# Reading a Nanobody Interface Around a Loop Tryptophan

The residue to notice first is a tryptophan, held out in a loop of the target, a DUF7352 domain-containing protein from *Acinetobacter*. It offers a broad aromatic face, with polar glutamines nearby and a greasy patch formed by strand residues. The binder is a nanobody that meets this surface with its three CDR loops.

Everything said here about structure or binding comes from a structure prediction model's scoring of the interface; nothing has been measured.

Target sequence: MKVVHKFPVTQAWEQTFEVSEGAQVLDIELSDGQPCVWMLIDLNAPKVPLTIFATHTGQLLQHEHGIYIKTLHVFNNLGQNIVTHFFRKP

Starting nanobody: QVQLQESGGGLVQAGGSLRLSCAASGSISSDYFVTWYRQAPGKQREWVATMRSDGSKFYASSVEGRFTLSRDNAKNTVYLQMNSLKPEDTAVYYCNLETPFGDYWGQGTQVTVSS

Both chains are numbered sequentially from their first residue. The tryptophan is the target's Trp13. In the starting model, binder Asp31 and Phe33 (CDR1) and Glu98 and Pro100 (CDR3) all touch it. Binder Phe101 sits among the target's Val9, Pro35, Leu72, Val74 and Phe86, while Arg52 (CDR2) reaches Leu60 and Gln62. Each variant below is compared with the reference, meaning the best design so far.

## Arg52Leu, Thr99Leu and Gly102Asp

This variant combines one CDR2 edit with two in CDR3. It comes out far ahead in the prediction and becomes the reference. Leu52 gives up Arg52's hydrogen bond to the backbone of target Leu60 but still packs on Gln62. Leu99 trades a hydrogen bond to Gln11 for packing on it, and its backbone keeps its bond to His56. Asp102 hydrogen-bonds to Gln11 and Asn76, where glycine had no side chain to offer; that added polarity probably helps, though the three edits are not separated.

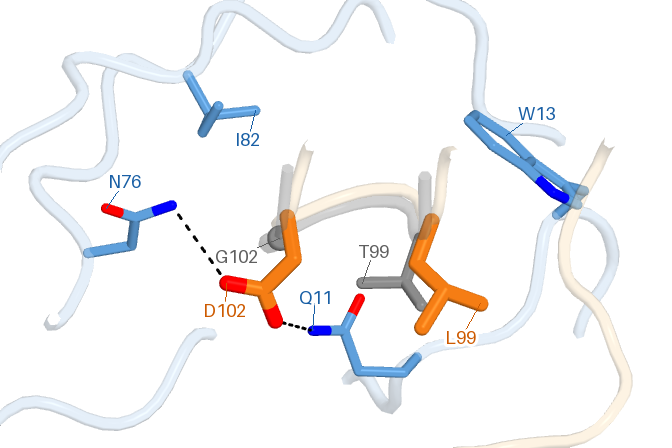
Thr99Leu and Gly102Asp, with the old side chains gray, the new ones orange, and target residues Gln11, Trp13, Asn76 and Ile82 blue. The close-ups each come from a single predicted structure, whose polar contacts are dashed; the text counts only contacts that most of the models share.

## Asp31Glu, Pro100Gln and Phe101Tyr

Here one edit falls in CDR1 and two in CDR3. Computed binding goes down sharply, so the reference stays. In the reference, Asp31 bonds to Trp13's backbone, Pro100 packs on Gln11, Ala12, Trp13 and Ala54, and Phe101 fills the greasy patch. The model cannot place the variant with confidence, so its new contacts can't be read. One plausible strain is tyrosine's polar hydroxyl in a mostly nonpolar pocket.

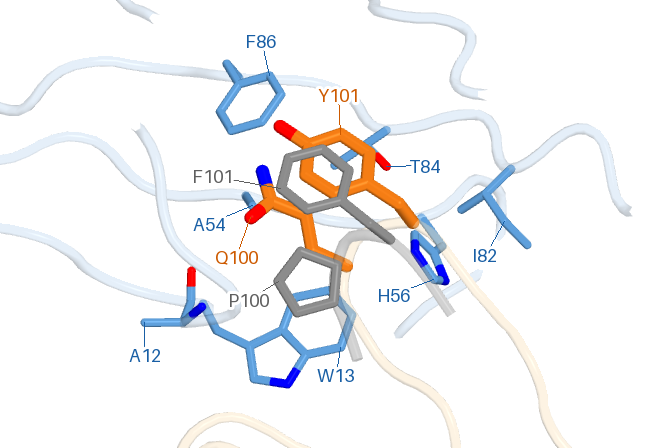
Pro100Gln and Phe101Tyr, laid onto the earlier design's pose, near target residues Ala12, Trp13, Ala54, His56, Ile82, Thr84 and Phe86.

## Tyr32Trp, Phe58Met, Asp103Asn and Tyr104Pro

These four edits span all three CDRs. The variant lands far behind in the prediction, and the reference is unchanged. Met58 loses Phe58's packing on target Leu60, Pro104 loses Tyr104's packing on Leu78, and Asn103 drops a backbone hydrogen bond to Gln80. Trp32 finds no steady partner. Losing two large aromatic side chains from the contact surface may account for much of the fall.

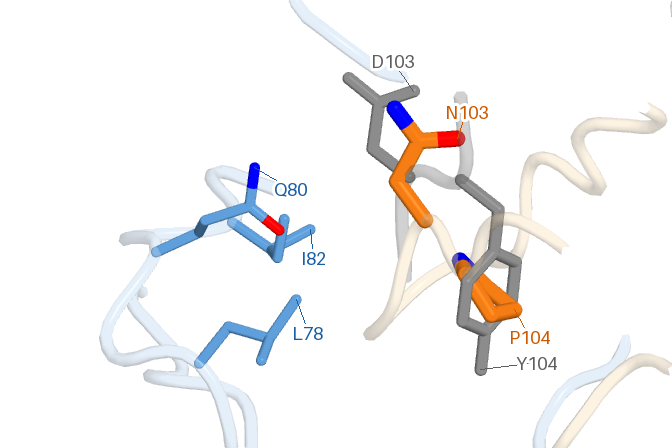
Asp103Asn and Tyr104Pro beside target residues Leu78, Gln80 and Ile82.

## Phe33Arg, Phe58Asn, Glu98Thr and Asp103Ser

This variant again edits all three loops. Computed binding goes up, and it becomes the new reference. Arg33 still packs on Trp13 and adds hydrogen bonds to Thr55 and Gln59. Asn58 keeps its packing on Leu60. Thr98 packs on Trp13 and His56 and keeps the bond to Gln59, though not the one to His56. Ser103 loses a backbone bond to Gln80. Arginine's polar end probably suits the glutamine-rich edge better than phenylalanine does, but the gain belongs to the set.

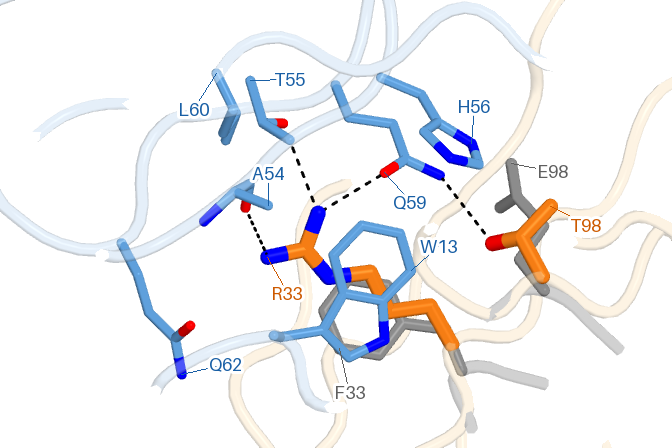
Phe33Arg and Glu98Thr among target residues Trp13, Ala54, Thr55, His56, Gln59, Leu60 and Gln62.

## Thr35Ile, Thr98His and Ser103Asn

One CDR1 edit joins two in CDR3. The result is far behind the reference, which stays. His98 hydrogen-bonds to His56 but no longer packs on Trp13 or bonds to Gln59. Residues 35 and 103 make only glancing contact before and after. Histidine's larger ring may fit less well than threonine here, yet Leu99 and Asp31 regain packing, so the contacts only partly explain so large a drop.

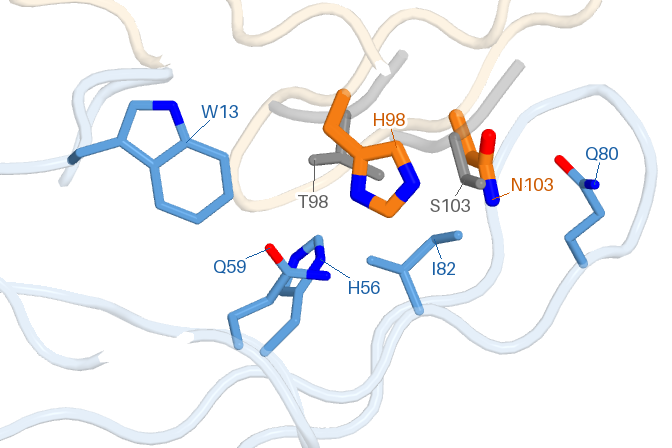
Thr98His and Ser103Asn near target residues Trp13, His56, Gln59, Gln80 and Ile82.

## Asp54Ser, Asn58Tyr, Thr98Ser and Leu99Pro

Two edits lie in CDR2 and two in CDR3. Predicted binding falls a long way; the reference holds. Ser54 loses Asp54's hydrogen bond to Gln62, while Tyr58 still packs on Leu60. Ser98 keeps Trp13 and Gln59 but not His56. Pro99 loses the backbone bond to His56, and Phe101 loses its own backbone bond to Gln11. Arg33 does gain a bond to Leu60's backbone. The likeliest cost is the disturbed CDR3 backbone pairing, though no single edit is isolated.

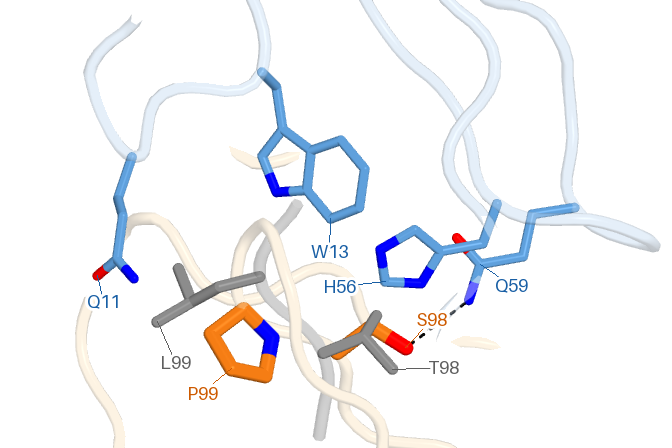
Thr98Ser and Leu99Pro beside target residues Gln11, Trp13, His56 and Gln59.

## Asp54Ser, Asn58Tyr and Asp102Ala

The same two CDR2 edits return, now with Asp102Ala in CDR3. This variant comes out behind, by a plainer margin than the last, and the reference stays. Ser54 again loses the bond to Gln62, and Tyr58 again packs on Leu60. Ala102 no longer hydrogen-bonds to Asn76, as expected of a nonpolar side chain. Against the same reference, Thr98Ser with Leu99Pro therefore looks costlier than Asp102Ala.

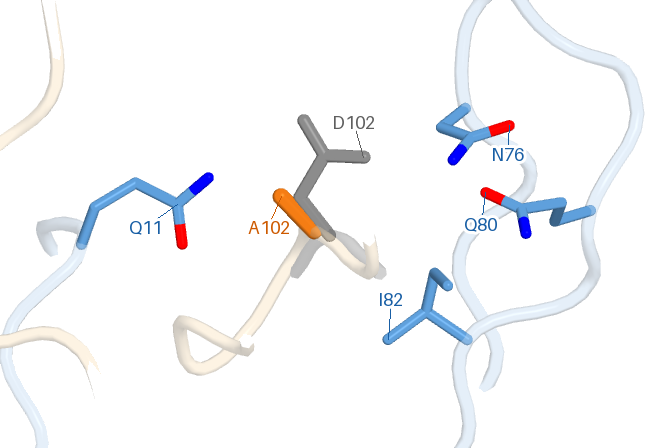
Asp102Ala near target residues Gln11, Asn76, Gln80 and Ile82.

## Ser56Thr and Ser103Arg

This pair places one edit in CDR2 and one in CDR3. It comes out ahead in the prediction and becomes the reference. Thr56 only grazes Gln62, where Ser56 had no steady contact. Arg103 packs on Ile82, which Ser103 merely approached; its longer side chain plausibly covers more of that strand. Elsewhere Asn58 gains a hydrogen bond to Gln62, and Leu99 packs on Gln11 again. The two edits remain unseparated.

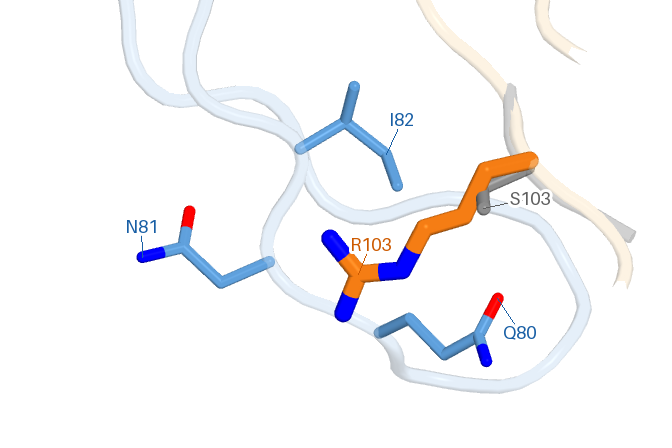
Ser103Arg beside target residues Gln80, Asn81 and Ile82.

## Tyr32Phe, Asn58Ser and Pro100Gln

Each CDR receives one edit. Computed binding drops steeply, leaving the reference in place. Before the change, Asn58 packs on Leu60 and bonds to Gln62, and Pro100 packs on Gln11, Ala12 and Trp13 while its backbone bonds to His56 and Thr84. Afterwards the modelled placement is too uncertain to read. Pro100Gln has now appeared in two variants that lose their pose; swapping a compact nonpolar residue for a polar one is a reasonable suspect, but not a proven one.

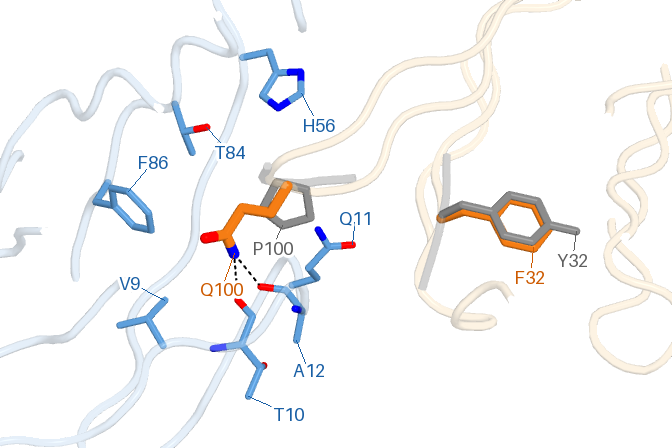
Pro100Gln and Tyr32Phe near target residues Val9, Thr10, Gln11, Ala12, His56, Thr84 and Phe86.

## Thr98Trp, Leu99His and Asp102Asn

All three edits are in CDR3. The variant falls far behind, and the reference stays. Trp98 still packs on Trp13 and His56 but loses the hydrogen bond to Gln59. His99 loses both its packing on Gln11 and its backbone bond to His56. Asn102 keeps its bond to Asn76 without the packing. Binder Trp105 gains contact with Leu78 and Gln80, so added aromatic bulk evidently doesn't make up for the losses.

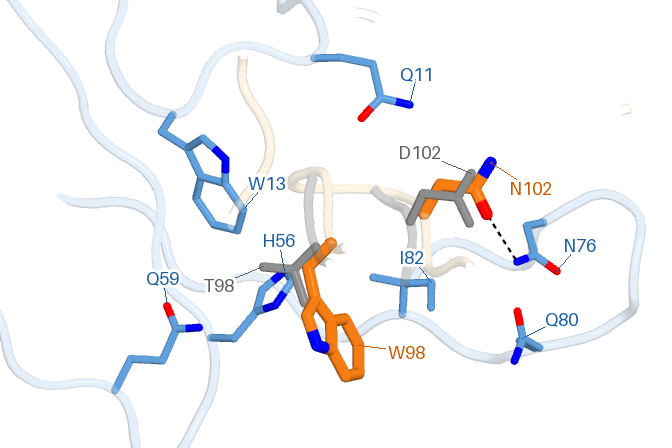
Thr98Trp and Asp102Asn among target residues Gln11, Trp13, His56, Gln59, Asn76, Gln80 and Ile82.

## Arg33Leu, Leu99Tyr and Phe101Trp

One CDR1 edit accompanies two in CDR3. Again the prediction puts the variant well behind, with no change of reference. Leu33 packs on Trp13 and Gln59 but cannot replace arginine's hydrogen bond. Tyr99 packs on Gln11 and loses the backbone bond to His56. Trp101 keeps Phe101's contacts and adds Thr10 and Ile82, while Asn58 lets go of Leu60 and Gln62. Tryptophan's extra size may crowd the site: more contact is not automatically better.

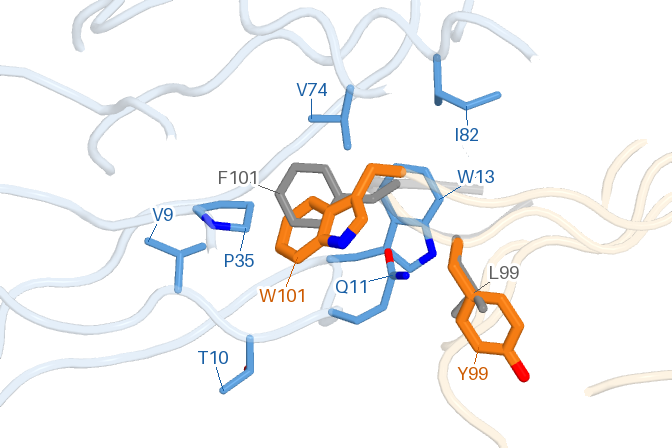
Phe101Trp and Leu99Tyr beside target residues Val9, Thr10, Gln11, Trp13, Pro35, Val74 and Ile82.

## Thr98Ser, Leu99Ser and Arg103Thr

These three CDR3 edits all shorten a side chain. Computed binding goes down plainly, and the reference remains. Ser98 keeps the bond to Gln59 but loses packing on Trp13 and His56. Ser99 swaps packing on Gln11 for a hydrogen bond, keeping its backbone bond to His56. Thr103 still packs on Ile82. The smaller side chains probably cover too little surface.

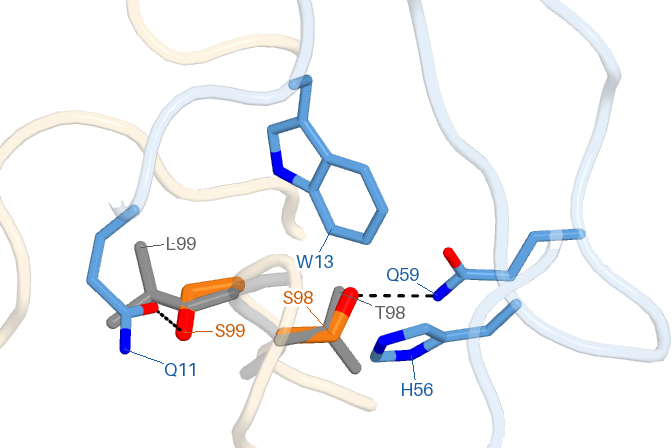
Thr98Ser and Leu99Ser near target residues Gln11, Trp13, His56 and Gln59.

## Asn58Tyr and Arg103Thr

A CDR2 edit is paired with one in CDR3. The variant comes out far behind; the reference stands. Tyr58 packs on Leu60 but loses the bond to Gln62, which Asp54 picks up instead. Thr103 keeps Ile82, while Tyr104 loses Leu78. These modest changes don't explain the size of the fall. Because Arg103Thr also belongs to the milder previous variant, Asn58Tyr is the likelier main cost.

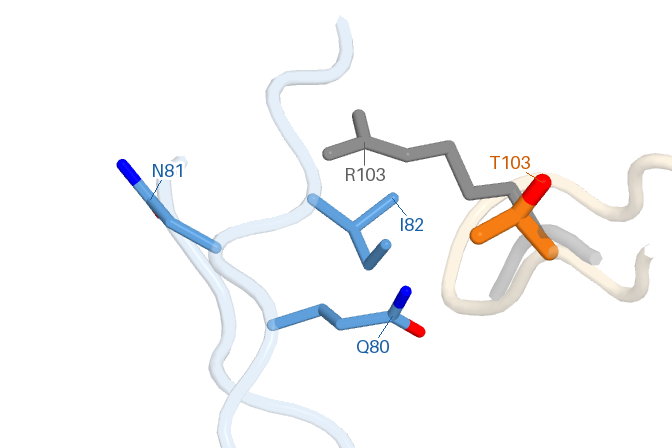
Arg103Thr beside target residues Gln80, Asn81 and Ile82.

## Asp31Tyr, Phe101Val and Asp102Met

One edit is in CDR1 and two are in CDR3. Predicted binding collapses relative to the reference, which is kept. The reference relies on Asp31 at Trp13, Phe101 in the greasy patch and Asp102 at Asn76. No trustworthy placement emerges for the variant. Valine is smaller than phenylalanine and may underfill the patch, but the three edits can't be told apart.

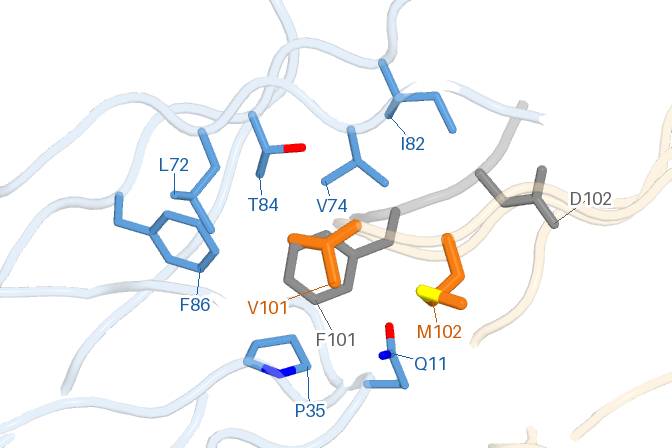
Phe101Val and Asp102Met near target residues Gln11, Pro35, Leu72, Val74, Ile82, Thr84 and Phe86.

## Asp31Asn, Leu52Ile, Pro100Ile and Arg103Ser

This variant touches all three loops. It comes out behind, and the reference is unchanged. Asn31 keeps its backbone bond to Trp13 but loses the side-chain bond to Trp13's backbone and the packing on Ala12. Ile52 still packs on Gln62. Ile100 gains backbone bonding with Gln11, and Ser103 exchanges Ile82 packing for a backbone bond to Gln80. Losing aspartate's charge at position 31 may contribute.

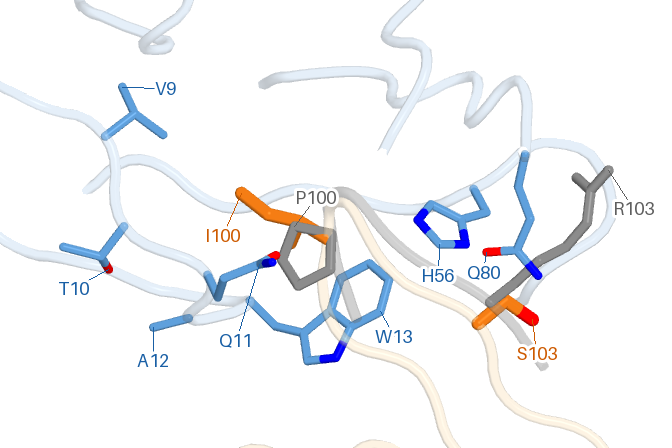
Pro100Ile and Arg103Ser among target residues Val9, Thr10, Gln11, Ala12, Trp13, His56 and Gln80.

## Leu99Val, Pro100Lys and Arg103Gln

Three CDR3 positions change together. The prediction places this variant far behind, and the reference stays. Lys100 gathers many contacts, including a hydrogen bond to Gln15 and others to the backbones of Thr10 and Ala12. Gln103 bonds to Gln80 but leaves Ile82. Val99 packs on Gln11 yet loses the backbone bond to His56. That loss may outweigh the new bonds, though the contact list alone would not forecast so large a drop.

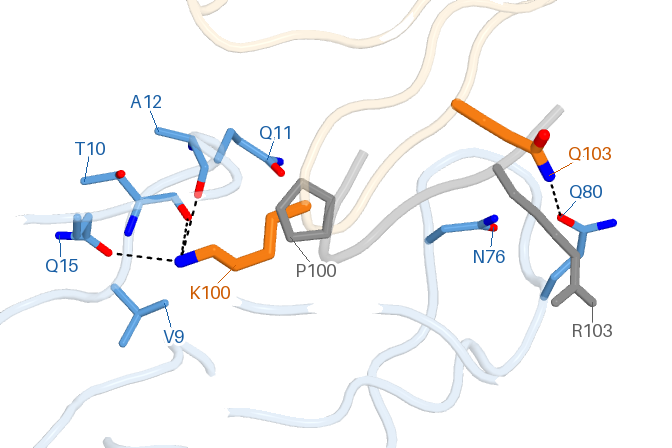
Pro100Lys and Arg103Gln near target residues Val9, Thr10, Gln11, Ala12, Gln15, Asn76 and Gln80.

## Arg33Tyr, Thr98Ser, Asp102Thr and Arg103Ser

One CDR1 edit joins three in CDR3. Computed binding goes down, and the reference is kept. Tyr33 packs on Trp13 but loses the bond to Gln59. Ser98 keeps Trp13 and Gln59 without His56. Thr102 bonds to Gln11 instead of Asn76, and Ser103 no longer packs on Ile82. Shorter side chains at 98 and 103 plausibly leave the surface less well covered.

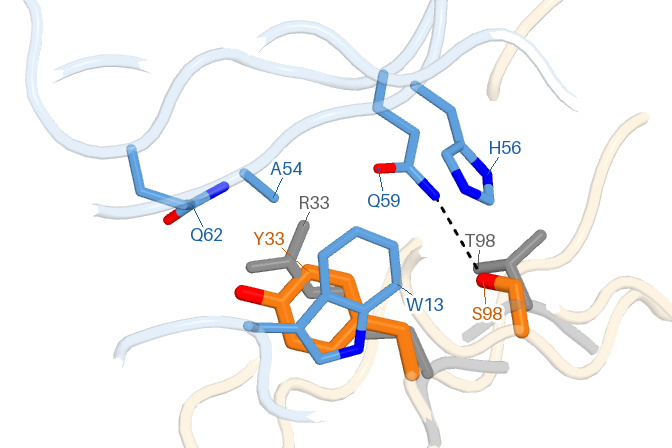
Arg33Tyr and Thr98Ser beside target residues Trp13, Ala54, His56, Gln59 and Gln62.

## The best design

The overall best is the variant carrying Ser56Thr and Ser103Arg on top of the two earlier gains. Its predicted binding is far ahead of the starting nanobody's.

Final nanobody: QVQLQESGGGLVQAGGSLRLSCAASGSISSDYRVTWYRQAPGKQREWVATMLSDGTKNYASSVEGRFTLSRDNAKNTVYLQMNSLKPEDTAVYYCNLTLPFDRYWGQGTQVTVSS

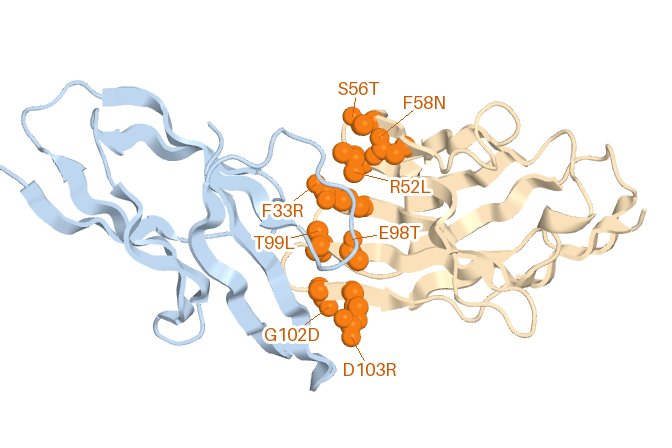
The whole final complex, with the target pale blue, the binder pale orange, and side chains that differ from the start shown as orange spheres.

## What this target wants from a binder

The predictions favor a CDR3 that keeps Phe101 in the greasy patch and compact Pro100 beside Gln11, Ala12 and Trp13. Every replacement tried at either position comes out behind, even those that add contacts. Leucine is favored at 99, packing on Gln11 while its backbone bonds to His56; each variant that loses this backbone bond falls far behind. Threonine at 98 suits the space between Trp13, His56 and Gln59 better than the smaller or bulkier residues tried after it.

Around that core, polar side chains do useful work. Asp31 holds Trp13's backbone, Arg33 combines packing on Trp13 with a bond to Gln59, Asn58 serves Leu60 and Gln62, and Asp102 faces Asn76. Arg103 adds cover over Ile82.

What to avoid, on this evidence, is tyrosine at 58, glutamine at 100, and trading a well-placed residue for sheer bulk or a longer contact list. Because every variant combines edits, these are preferences of the model, not proven effects of single residues.